The target is an RCK C-terminal domain-containing protein from Geobacteraceae.

Target sequence: MPVNANILMNILENKESIFLSEGMHVFRYPVPAAMVGRTIAAAGIRSLTGSTVIAFEVIGKKEPTVLPAPDAVLAQGMTLIMIGSPEQEARCRELLRQ

Starting binder sequence: MFEEAMELLRRLIRSGANPRRMAALLEWLDSLAGGNIREAREEGDEERARRLEEHRRALAELREEAAARR

Predicted structure:
């Protein structure tokens, strides 16, 4: 396995953003309880935050699911891996507090 | 979802995002696709495996584009 990919995941596991360019970060977004049971499409994550989902993790699964389908159902213990601007990341964190 | 993510990744590559970090991200996505394909085939879900193979090929094209721009 490529060592660079493991380094990326270690940084994300410490709940830090990974800077890709000015204004674009990779970050983790734990699924809020209010969204559990909805599909990714129905939760409206992109329309609410502008951020793009590129993968998700589930507690107990060996590895993340890449580029999930919009009909994937958000579940308890799921964390989304997303790309967005600092403003979009802040919007996600605001929704998390609700 | 796939199309939106691919368009964003492509835009980041063309705008000159940090090449080392972009390479690491694309490498990670490729590794996940490989694992997801194996999982789909073990479950007998050939339709999902085929879609994931298409996604993995598209990611590989982005890796080549990123390498060519260095």
């Amino acid at each position: 396995m490529p060592v660079n990919a493991n380094i990326l995941m270690n940084i994300l596991e410490n709940k830090e953003s990974i800077f890709l360019s000015e204004g674009m970060h990779v970050f983790r977004y734990p699924v809020p309880a209010a969204m559990v049971g909805r599909t990714i499409a129905a939760a409206g994550i992109r329309s609410l935050t502008g951020s793009t989902v590129i993968a998700f993790e589930v507690i107990g699964k060996k590895e993340p699911t890449v580029l999930p389908a919009p009909d994937a159902v958000l579940a308890q213990g799921m964390t989304l891996i997303m790309i967005g601007s600092p403003e979009q990341e802040a919007r996600c964190r605001e929704l998390l507090r609700q | 979802m796939f199309e939106e993510a691919m368009e964003l990744l492509r835009r980041l590559i063309r705008s000159g995002a940090n090449p080392r970090r972009m390479a690491a991200l694309l490498e990670w996505l490729d590794s996940l696709a490989g694992g997801n394909i194996r999982e789909a085939r073990e479950e007998g879900d050939e339709e999902r495996a085929r879609r994931l193979e298409e996604h993995r090929r598209a990611l590989a094209e982005l890796r080549e584009e990123a390498a060519a721009r260095r």

All structures and effects described here are computed predictions, and none has been confirmed by experiment.

Step 1 combines Phe2Trp, Leu25Phe, Leu32Ile and Ala33Ser in the binder. Phe2, in helix 1, contacts target Leu67. In helix 2, Leu25 meets target Leu8 and Leu20, Leu32 meets target Pro64 and Val66, and Ala33 grazes that valine. The result is a large predicted loss, with no reliable placement of the binder. Larger rings may crowd the interface, but no substitution can be singled out. The starting design remains the baseline.

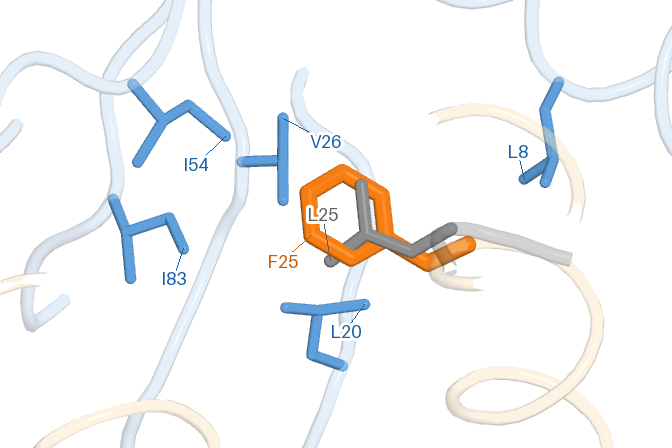
Leu25Phe near target Leu8, Leu20 and Ile54, with the old side chain gray, the new one orange and target residues blue. Dashes in these pictures mark polar contacts in a single prediction; the discussion ignores those that don't recur across predictions.

Step 2 makes Glu27Ile in helix 2, where the glutamate rests against target Pro2. Predicted affinity decreases sharply, and the substitution is dropped. No dependable complex emerges, so contacts offer no explanation; a β-branched, nonpolar residue may suit this helical position poorly.

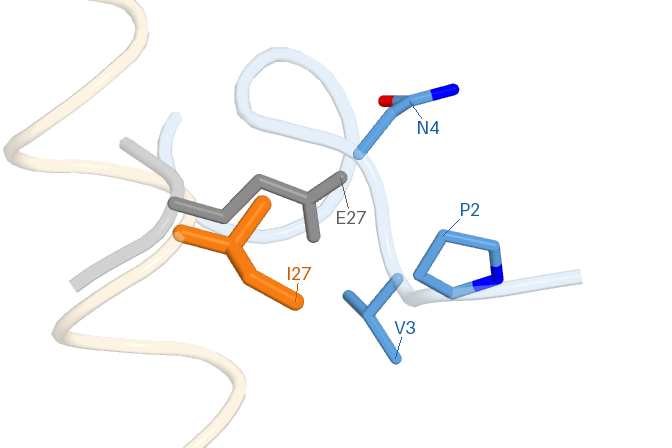
Glu27Ile beside target Pro2, Val3 and Asn4.

Step 3 introduces Gly35Arg in helix 2, where the glycine only brushes target Glu63. This is predicted to be strongly advantageous and becomes the baseline. Arg35 lies against Glu63 and forms a salt bridge with it, while binder Ala24 gains target Val3 and binder Glu27 loses target Pro2. Charge pairing probably drives the gain, perhaps helped by arginine's greater helix propensity.

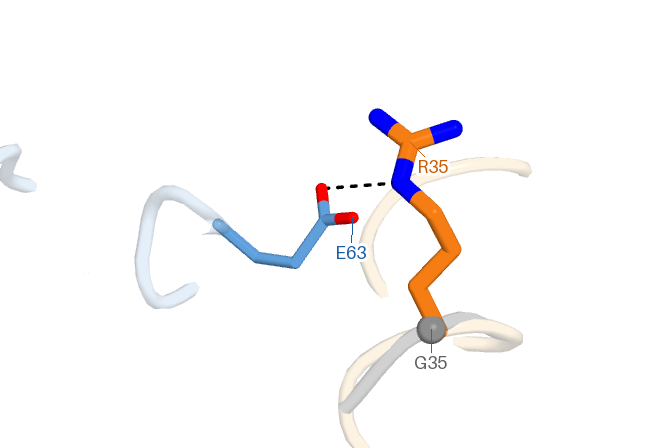
Gly35Arg with target Glu63.

Step 4 tests Arg21Ala, Ala24Met, Arg35Tyr and Leu52Ala. Arg21 hydrogen-bonds to the backbone of target Phe19, Ala24 contacts target Val3, Arg35 pairs with target Glu63, and Leu52 in helix 3 skims target Val66. A predicted loss leaves the baseline unchanged. Met24 reaches target Leu8 and Ile11, and Tyr35 still touches Glu63, but the salt bridge and the Phe19 hydrogen bond disappear. The added packing apparently fails to compensate.

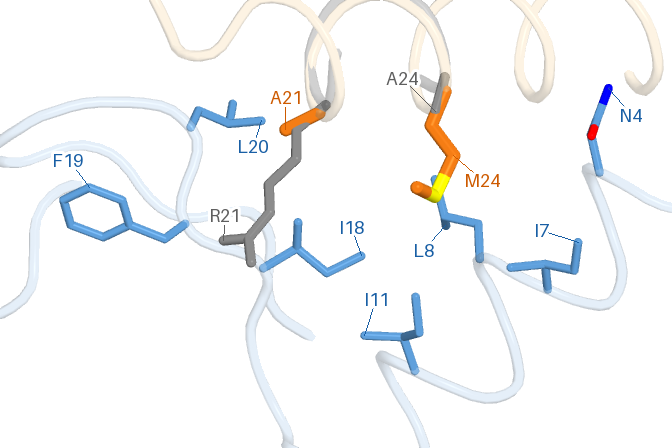
Ala24Met and Arg21Ala near target Leu8, Ile11, Ile18, Phe19 and Leu20.

Step 5 applies Ala5Ser, Glu27Tyr and Leu29Val. Binder Ala5 lightly touches target Thr52, Val53, Ile54 and Leu67, Glu27 grazes target Ala5, and Leu29 contacts target Val66. Predicted affinity decreases, and the set is discarded. Ser5 hydrogen-bonds to the target Val53 backbone, Tyr27 meets target Pro2 and Asn4, and Val29 shifts to target Leu67, which binder Leu59 releases. These contacts do not clearly explain the decrease.

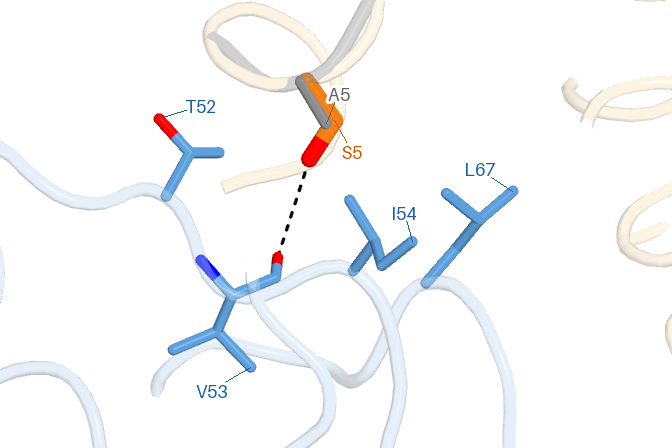
Ala5Ser beside target Thr52, Val53, Ile54 and Leu67.

Step 6 comprises Leu8Ala, Arg20Glu and Arg35Phe. Binder Leu8, in helix 1, sits against target Met24, Thr52 and Ile83; Arg20 skims the target's N-terminus; and Arg35 pairs with target Glu63. The combination is predicted to be damaging and is not kept. Ala8 retains only Thr52, and Phe35 touches Glu63 without complementing its charge. Either the reduced hydrophobic coverage or the missing salt bridge could be responsible.

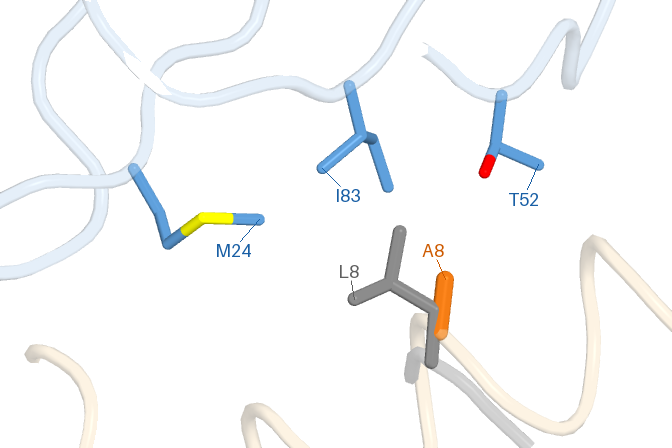
Leu8Ala with target Met24, Thr52 and Ile83.

Step 7 makes Ser31His at a helix 2 position with no consistent target contact. The substitution is predicted to be tolerated, with essentially no change, and the baseline stands. His31 reaches target Met1 and Pro2, and binder Glu27 regains Pro2, while binder Ala24 loses target Val3. Contact with the possibly mobile N-terminus seems to add little by itself.

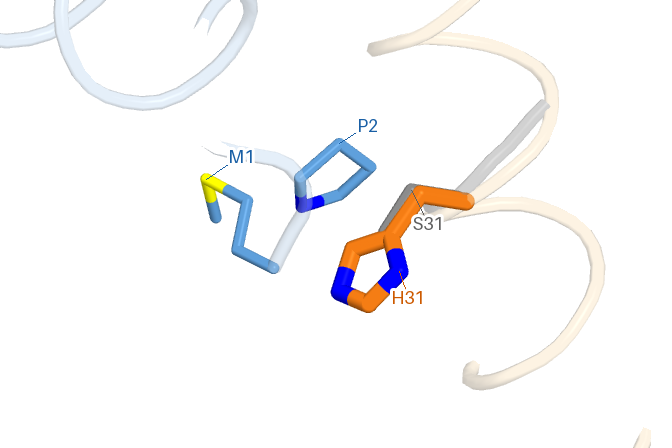
Ser31His beside target Met1 and Pro2.

Step 8 introduces Leu32Asn, replacing the leucine that lies against target Pro64 and Val66. A large predicted loss follows, so Leu32 stays. The binder has no well-defined position on the target. In this background, an amide may be a poor replacement for leucine against nonpolar loop residues.

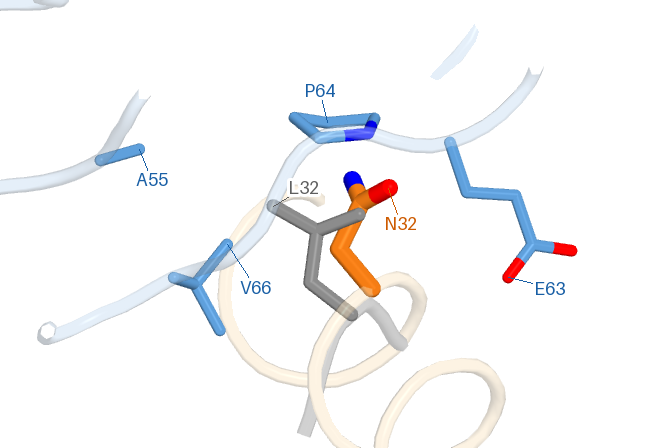
Leu32Asn near target Ala55, Glu63, Pro64 and Val66.

Step 9 combines Leu9Gln, Ala24Ser, Glu27Asp and Leu59Met. Leu9 grazes target Ile83, Ala24 contacts target Val3, Glu27 brushes target Ala5, and Leu59 in helix 3 meets target Leu67. Predicted affinity decreases substantially, and none is retained. Gln9, Ser24 and Asp27 make only glancing contacts, and Met59 makes no stable one. Although binder Arg48 gains a hydrogen bond to the target Val66 backbone, poorer packing and weaker helix formers may outweigh it.

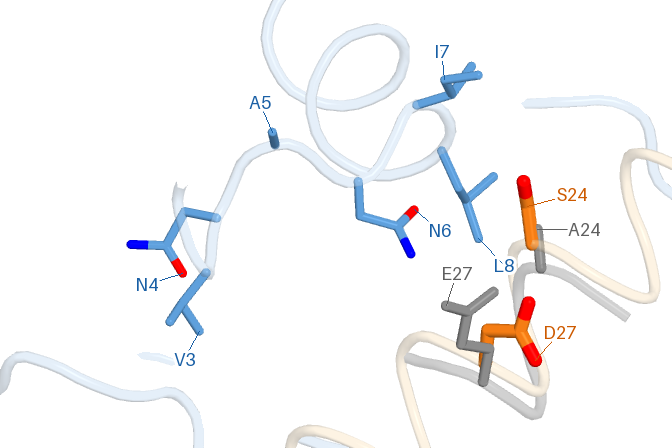
Ala24Ser and Glu27Asp along target residues Val3 to Leu8.

Step 10 alters helix 1 with Glu4Asp, Ala5Phe and Leu8Phe. Glu4 forms a salt bridge with target Arg46, Ala5 lies close to target Thr52 through Ile54 and Leu67, and Leu8 covers target Met24, Thr52 and Ile83. The set is predicted to be severely damaging and is rejected. No credible binding arrangement is found. The phenyl rings may be too bulky here, and aspartate may fall short of Arg46.

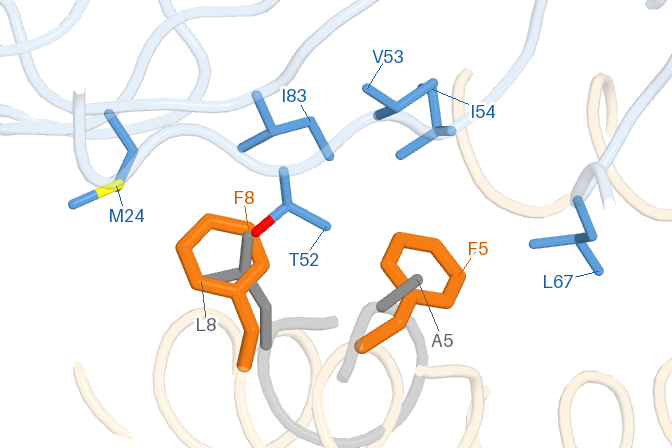
Ala5Phe and Leu8Phe near target Met24, Thr52, Ile54, Leu67 and Ile83.

Step 11 joins Arg21Val, Ser31His, Leu32Asn and Asn36Gln in helix 2. Arg21 hydrogen-bonds to the target Phe19 backbone, Ser31 has no regular partner, Leu32 contacts target Pro64 and Val66, and Asn36 bonds to their backbones. Predicted affinity increases, and all four enter the baseline. Val21 meets target Leu20, His31 meets target Met1 and Pro2, and Asn32 preserves the leucine's partners. Gln36 keeps the Val66 hydrogen bond and adds target Thr65. Since His31 alone is neutral and Asn32 alone is strongly unfavorable in the predictions, the gain likely depends on Val21, Gln36 or the combination.

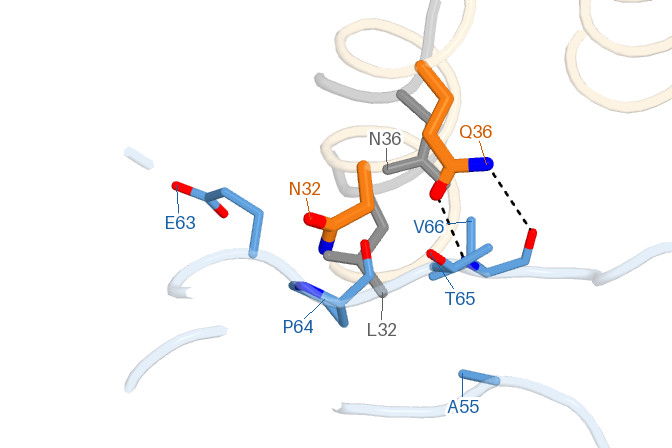
Asn36Gln and Leu32Asn beside target Glu63, Pro64, Thr65 and Val66.

Step 12 tests Ala17Gly, Val21Ile and Ala33Leu. Ala17, in the loop after helix 1, skims target Leu20 and Ser21; Val21 contacts that leucine; and Ala33 grazes target Val66. The outcome is a predicted gain, and the variant becomes the baseline. The Gly17 backbone hydrogen-bonds to target Ser21, which binder Leu12 and Ser15 also now engage. Ile21 reaches target Leu8 and Ile18, and Leu33 covers target Val66 and Leu67, although binder Leu8 loses target Met24 and binder Leu59 loses Leu67. Glycine may let the loop settle closer while the larger aliphatic residues fill gaps, but their contributions are not separated.

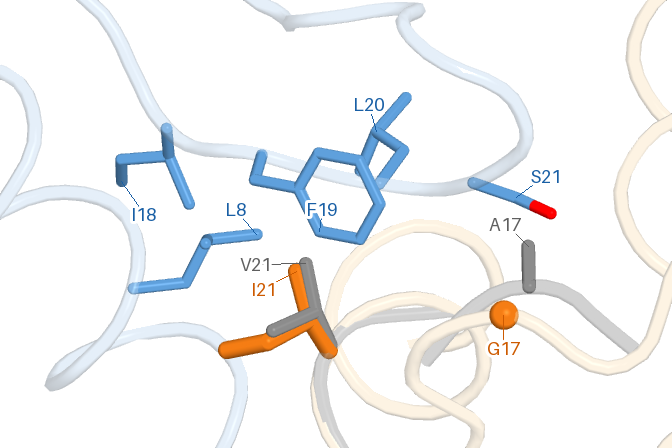
Val21Ile and Ala17Gly near target Leu8, Ile18, Leu20 and Ser21.

Step 13 applies Ala5Glu, Leu8Ile and Glu27Ile. Ala5 lightly touches target Thr52 through Ile54 and Leu67, Leu8 contacts target Thr52 and Ile83, and Glu27 meets target Pro2. This is predicted to be damaging, so the baseline holds. Glu5 lies against Leu67, Ile8 adds target Met24, and Ile27 moves to target Ala5. Binder Leu12 and Ser15 lose their packing with target Ser21 and Glu22, respectively. That loosening, or a charge beside nonpolar Leu67, may account for the result.

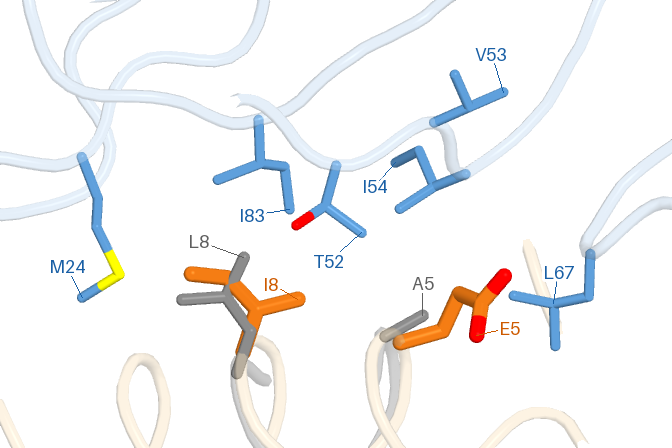
Leu8Ile and Ala5Glu near target Met24, Thr52, Leu67 and Ile83.

Step 14 comprises Gly17Ser, Leu25Met and Gln36Phe. Gly17 bonds to target Ser21; Leu25 sits among target Leu8, Leu20 and Ile54; and Gln36 contacts target Thr65 and bonds to the Val66 backbone. Predicted affinity decreases steeply, and the set is abandoned. The modelled complex is too uncertain to interpret, though phenylalanine cannot supply a side-chain hydrogen bond and serine may restrict the loop.

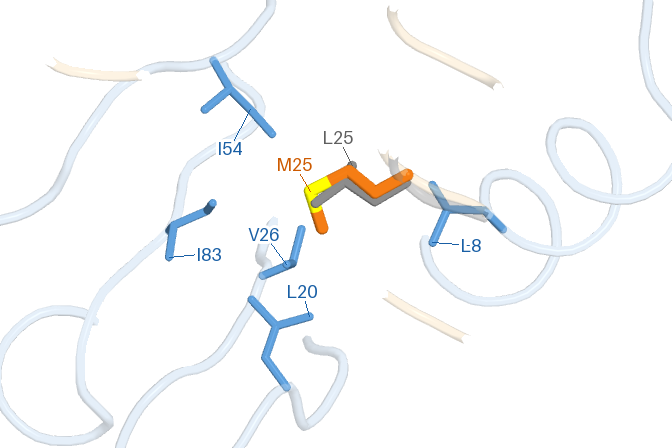
Leu25Met among target Leu8, Leu20, Val26, Ile54 and Ile83.

Step 15 makes His31Ser, Asn32Leu, Arg35Lys and Ala66Val. His31 contacts target Met1 and Pro2, Asn32 meets target Pro64 and Val66, and Arg35 pairs with target Glu63 while bonding to the Pro64 backbone. Ala66, in helix 3, has no lasting target contact. A large predicted loss rules the set out, and no trustworthy pose is obtained. Lysine keeps the charge but may not reproduce arginine's hydrogen bonding, and the starting residues at 31 and 32 may no longer suit their neighbors.

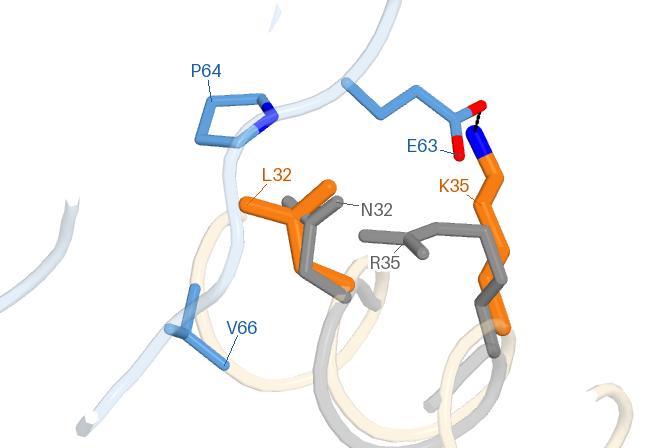
Asn32Leu and Arg35Lys beside target Glu63, Pro64 and Val66.

Step 16 combines Ala24Gly, His31Ser, Asn32His and Arg35Ala. Ala24 contacts target Asn4 and Leu8, His31 meets the target's N-terminus, and Asn32 and Arg35 engage the target's Glu63–Val66 loop. The variant is predicted to be strongly damaging and is set aside. His32 keeps target Pro64 and Val66 and hydrogen-bonds to Glu63, but Ser31 and Ala35 disengage and Gly24 makes only faint contact. The lost salt bridge probably contributes, as may a glycine within the helix.

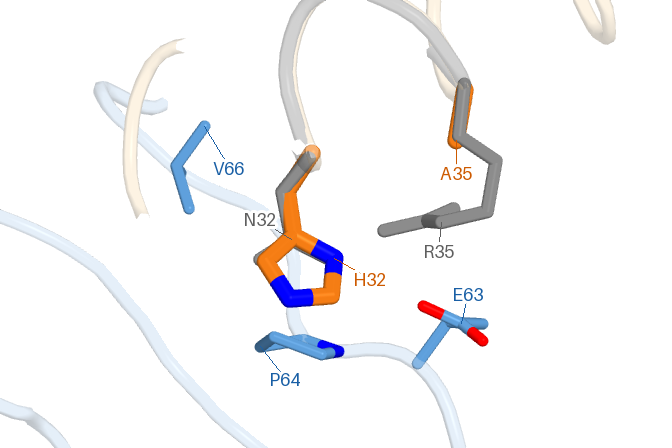
Asn32His and Arg35Ala with target Glu63, Pro64 and Val66.

Step 17 introduces Trp28Met in helix 2, where the indole contacts target Met1, Ala5, Met9, Ala55, Pro64, Val66 and Ile81. Predicted affinity decreases, and the tryptophan is retained. Met28 reaches only Ala5, Met9 and Val66. A slender, flexible chain appears unable to fill the hydrophobic space spanned by the broad ring.

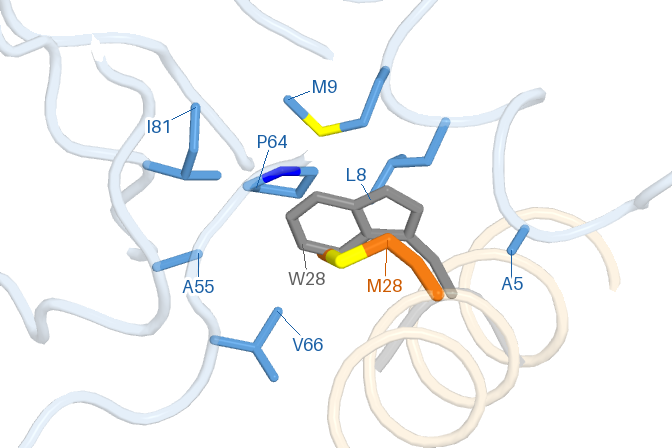
Trp28Met among target Ala5, Met9, Ala55, Pro64, Val66 and Ile81.

Step 18 makes Leu8Arg, replacing the binder leucine that rests against target Thr52 and Ile83. The predicted loss is large, and the baseline is unchanged. Arg8 hydrogen-bonds to Thr52 and the backbones of target Gly50 and Ile83, but brings its positive charge close to target Arg46. Binder Leu12 and Ser15 also give up contacts around target Ser21. Repulsion and the cost of burying a charge likely exceed the value of the new bonds.

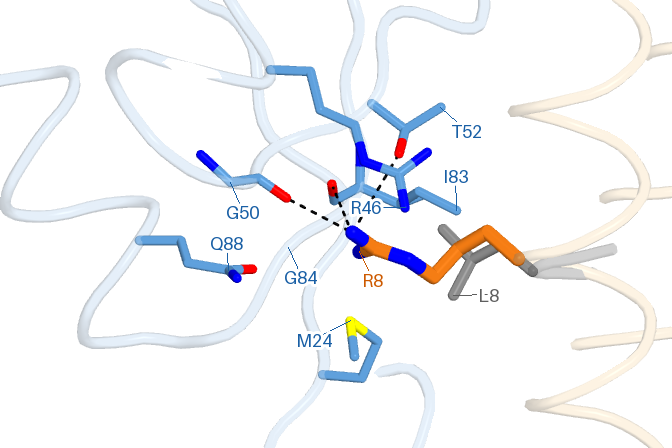
Leu8Arg near target Arg46, Gly50, Thr52 and Ile83.

Step 19 tests Leu8Lys, Glu27Pro, Leu29Glu and Leu33Phe. Leu8 contacts target Thr52 and Ile83, Glu27 meets target Pro2, and Leu29 and Leu33 flank target Val66, with Leu33 also reaching Leu67. Predicted affinity decreases drastically, and the set is not adopted. The binder cannot be placed with confidence. Plausible causes include charges at hydrophobic positions and a proline interrupting helix 2.

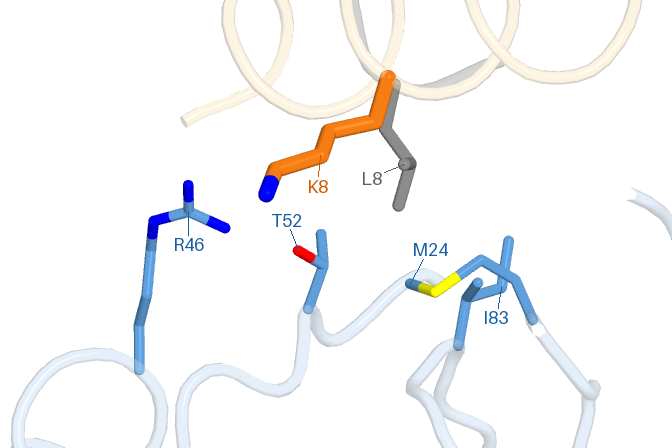
Leu8Lys near target Met24, Arg46, Thr52 and Ile83, with the variant overlaid on the baseline's pose.

The best design is that of step 12, with a confidently modelled interface and a large predicted gain over the start. It carries Ala17Gly, Arg21Ile, Ser31His, Leu32Asn, Ala33Leu, Gly35Arg and Asn36Gln.

Final binder sequence: MFEEAMELLRRLIRSGGNPRIMAALLEWLDHNLGRQIREAREEGDEERARRLEEHRRALAELREEAAARR

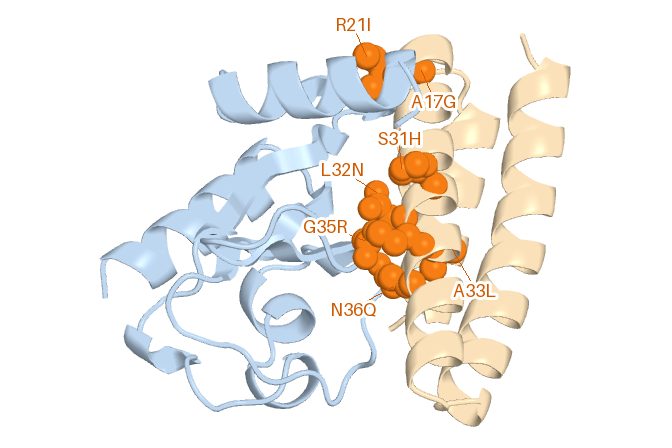
The final complex, with the target pale blue, the binder pale orange and side chains that differ from the start shown as orange spheres.

The predictions favor a hydrophobic center bordered by well-placed polar groups. Single substitutions give the clearest support to binder Trp28, a broad ring reaching target Met9, Ala55 and Ile81; Leu8, an uncharged side chain against target Thr52 and Ile83; and Arg35, a long cation paired with target Glu63. Less direct evidence favors aliphatic residues at binder positions 21 and 25 near target Leu8, and at 29 and 33 near target Val66. The same holds for small residues at 5 and 24, Gly17 beside target Ser21, Gln36 bonding to the target Val66 backbone, and Glu4 opposite target Arg46.

The predictions disfavor positive charge at binder position 8, methionine at 28 and isoleucine at 27. Every combination that replaces Arg35, or puts phenylalanine at 5, 8 or 25, also fares worse, though individual blame is uncertain. Asn32 is favored only in company with the changes at 21, 31 and 36, so this stretch of helix 2 is best judged as a unit.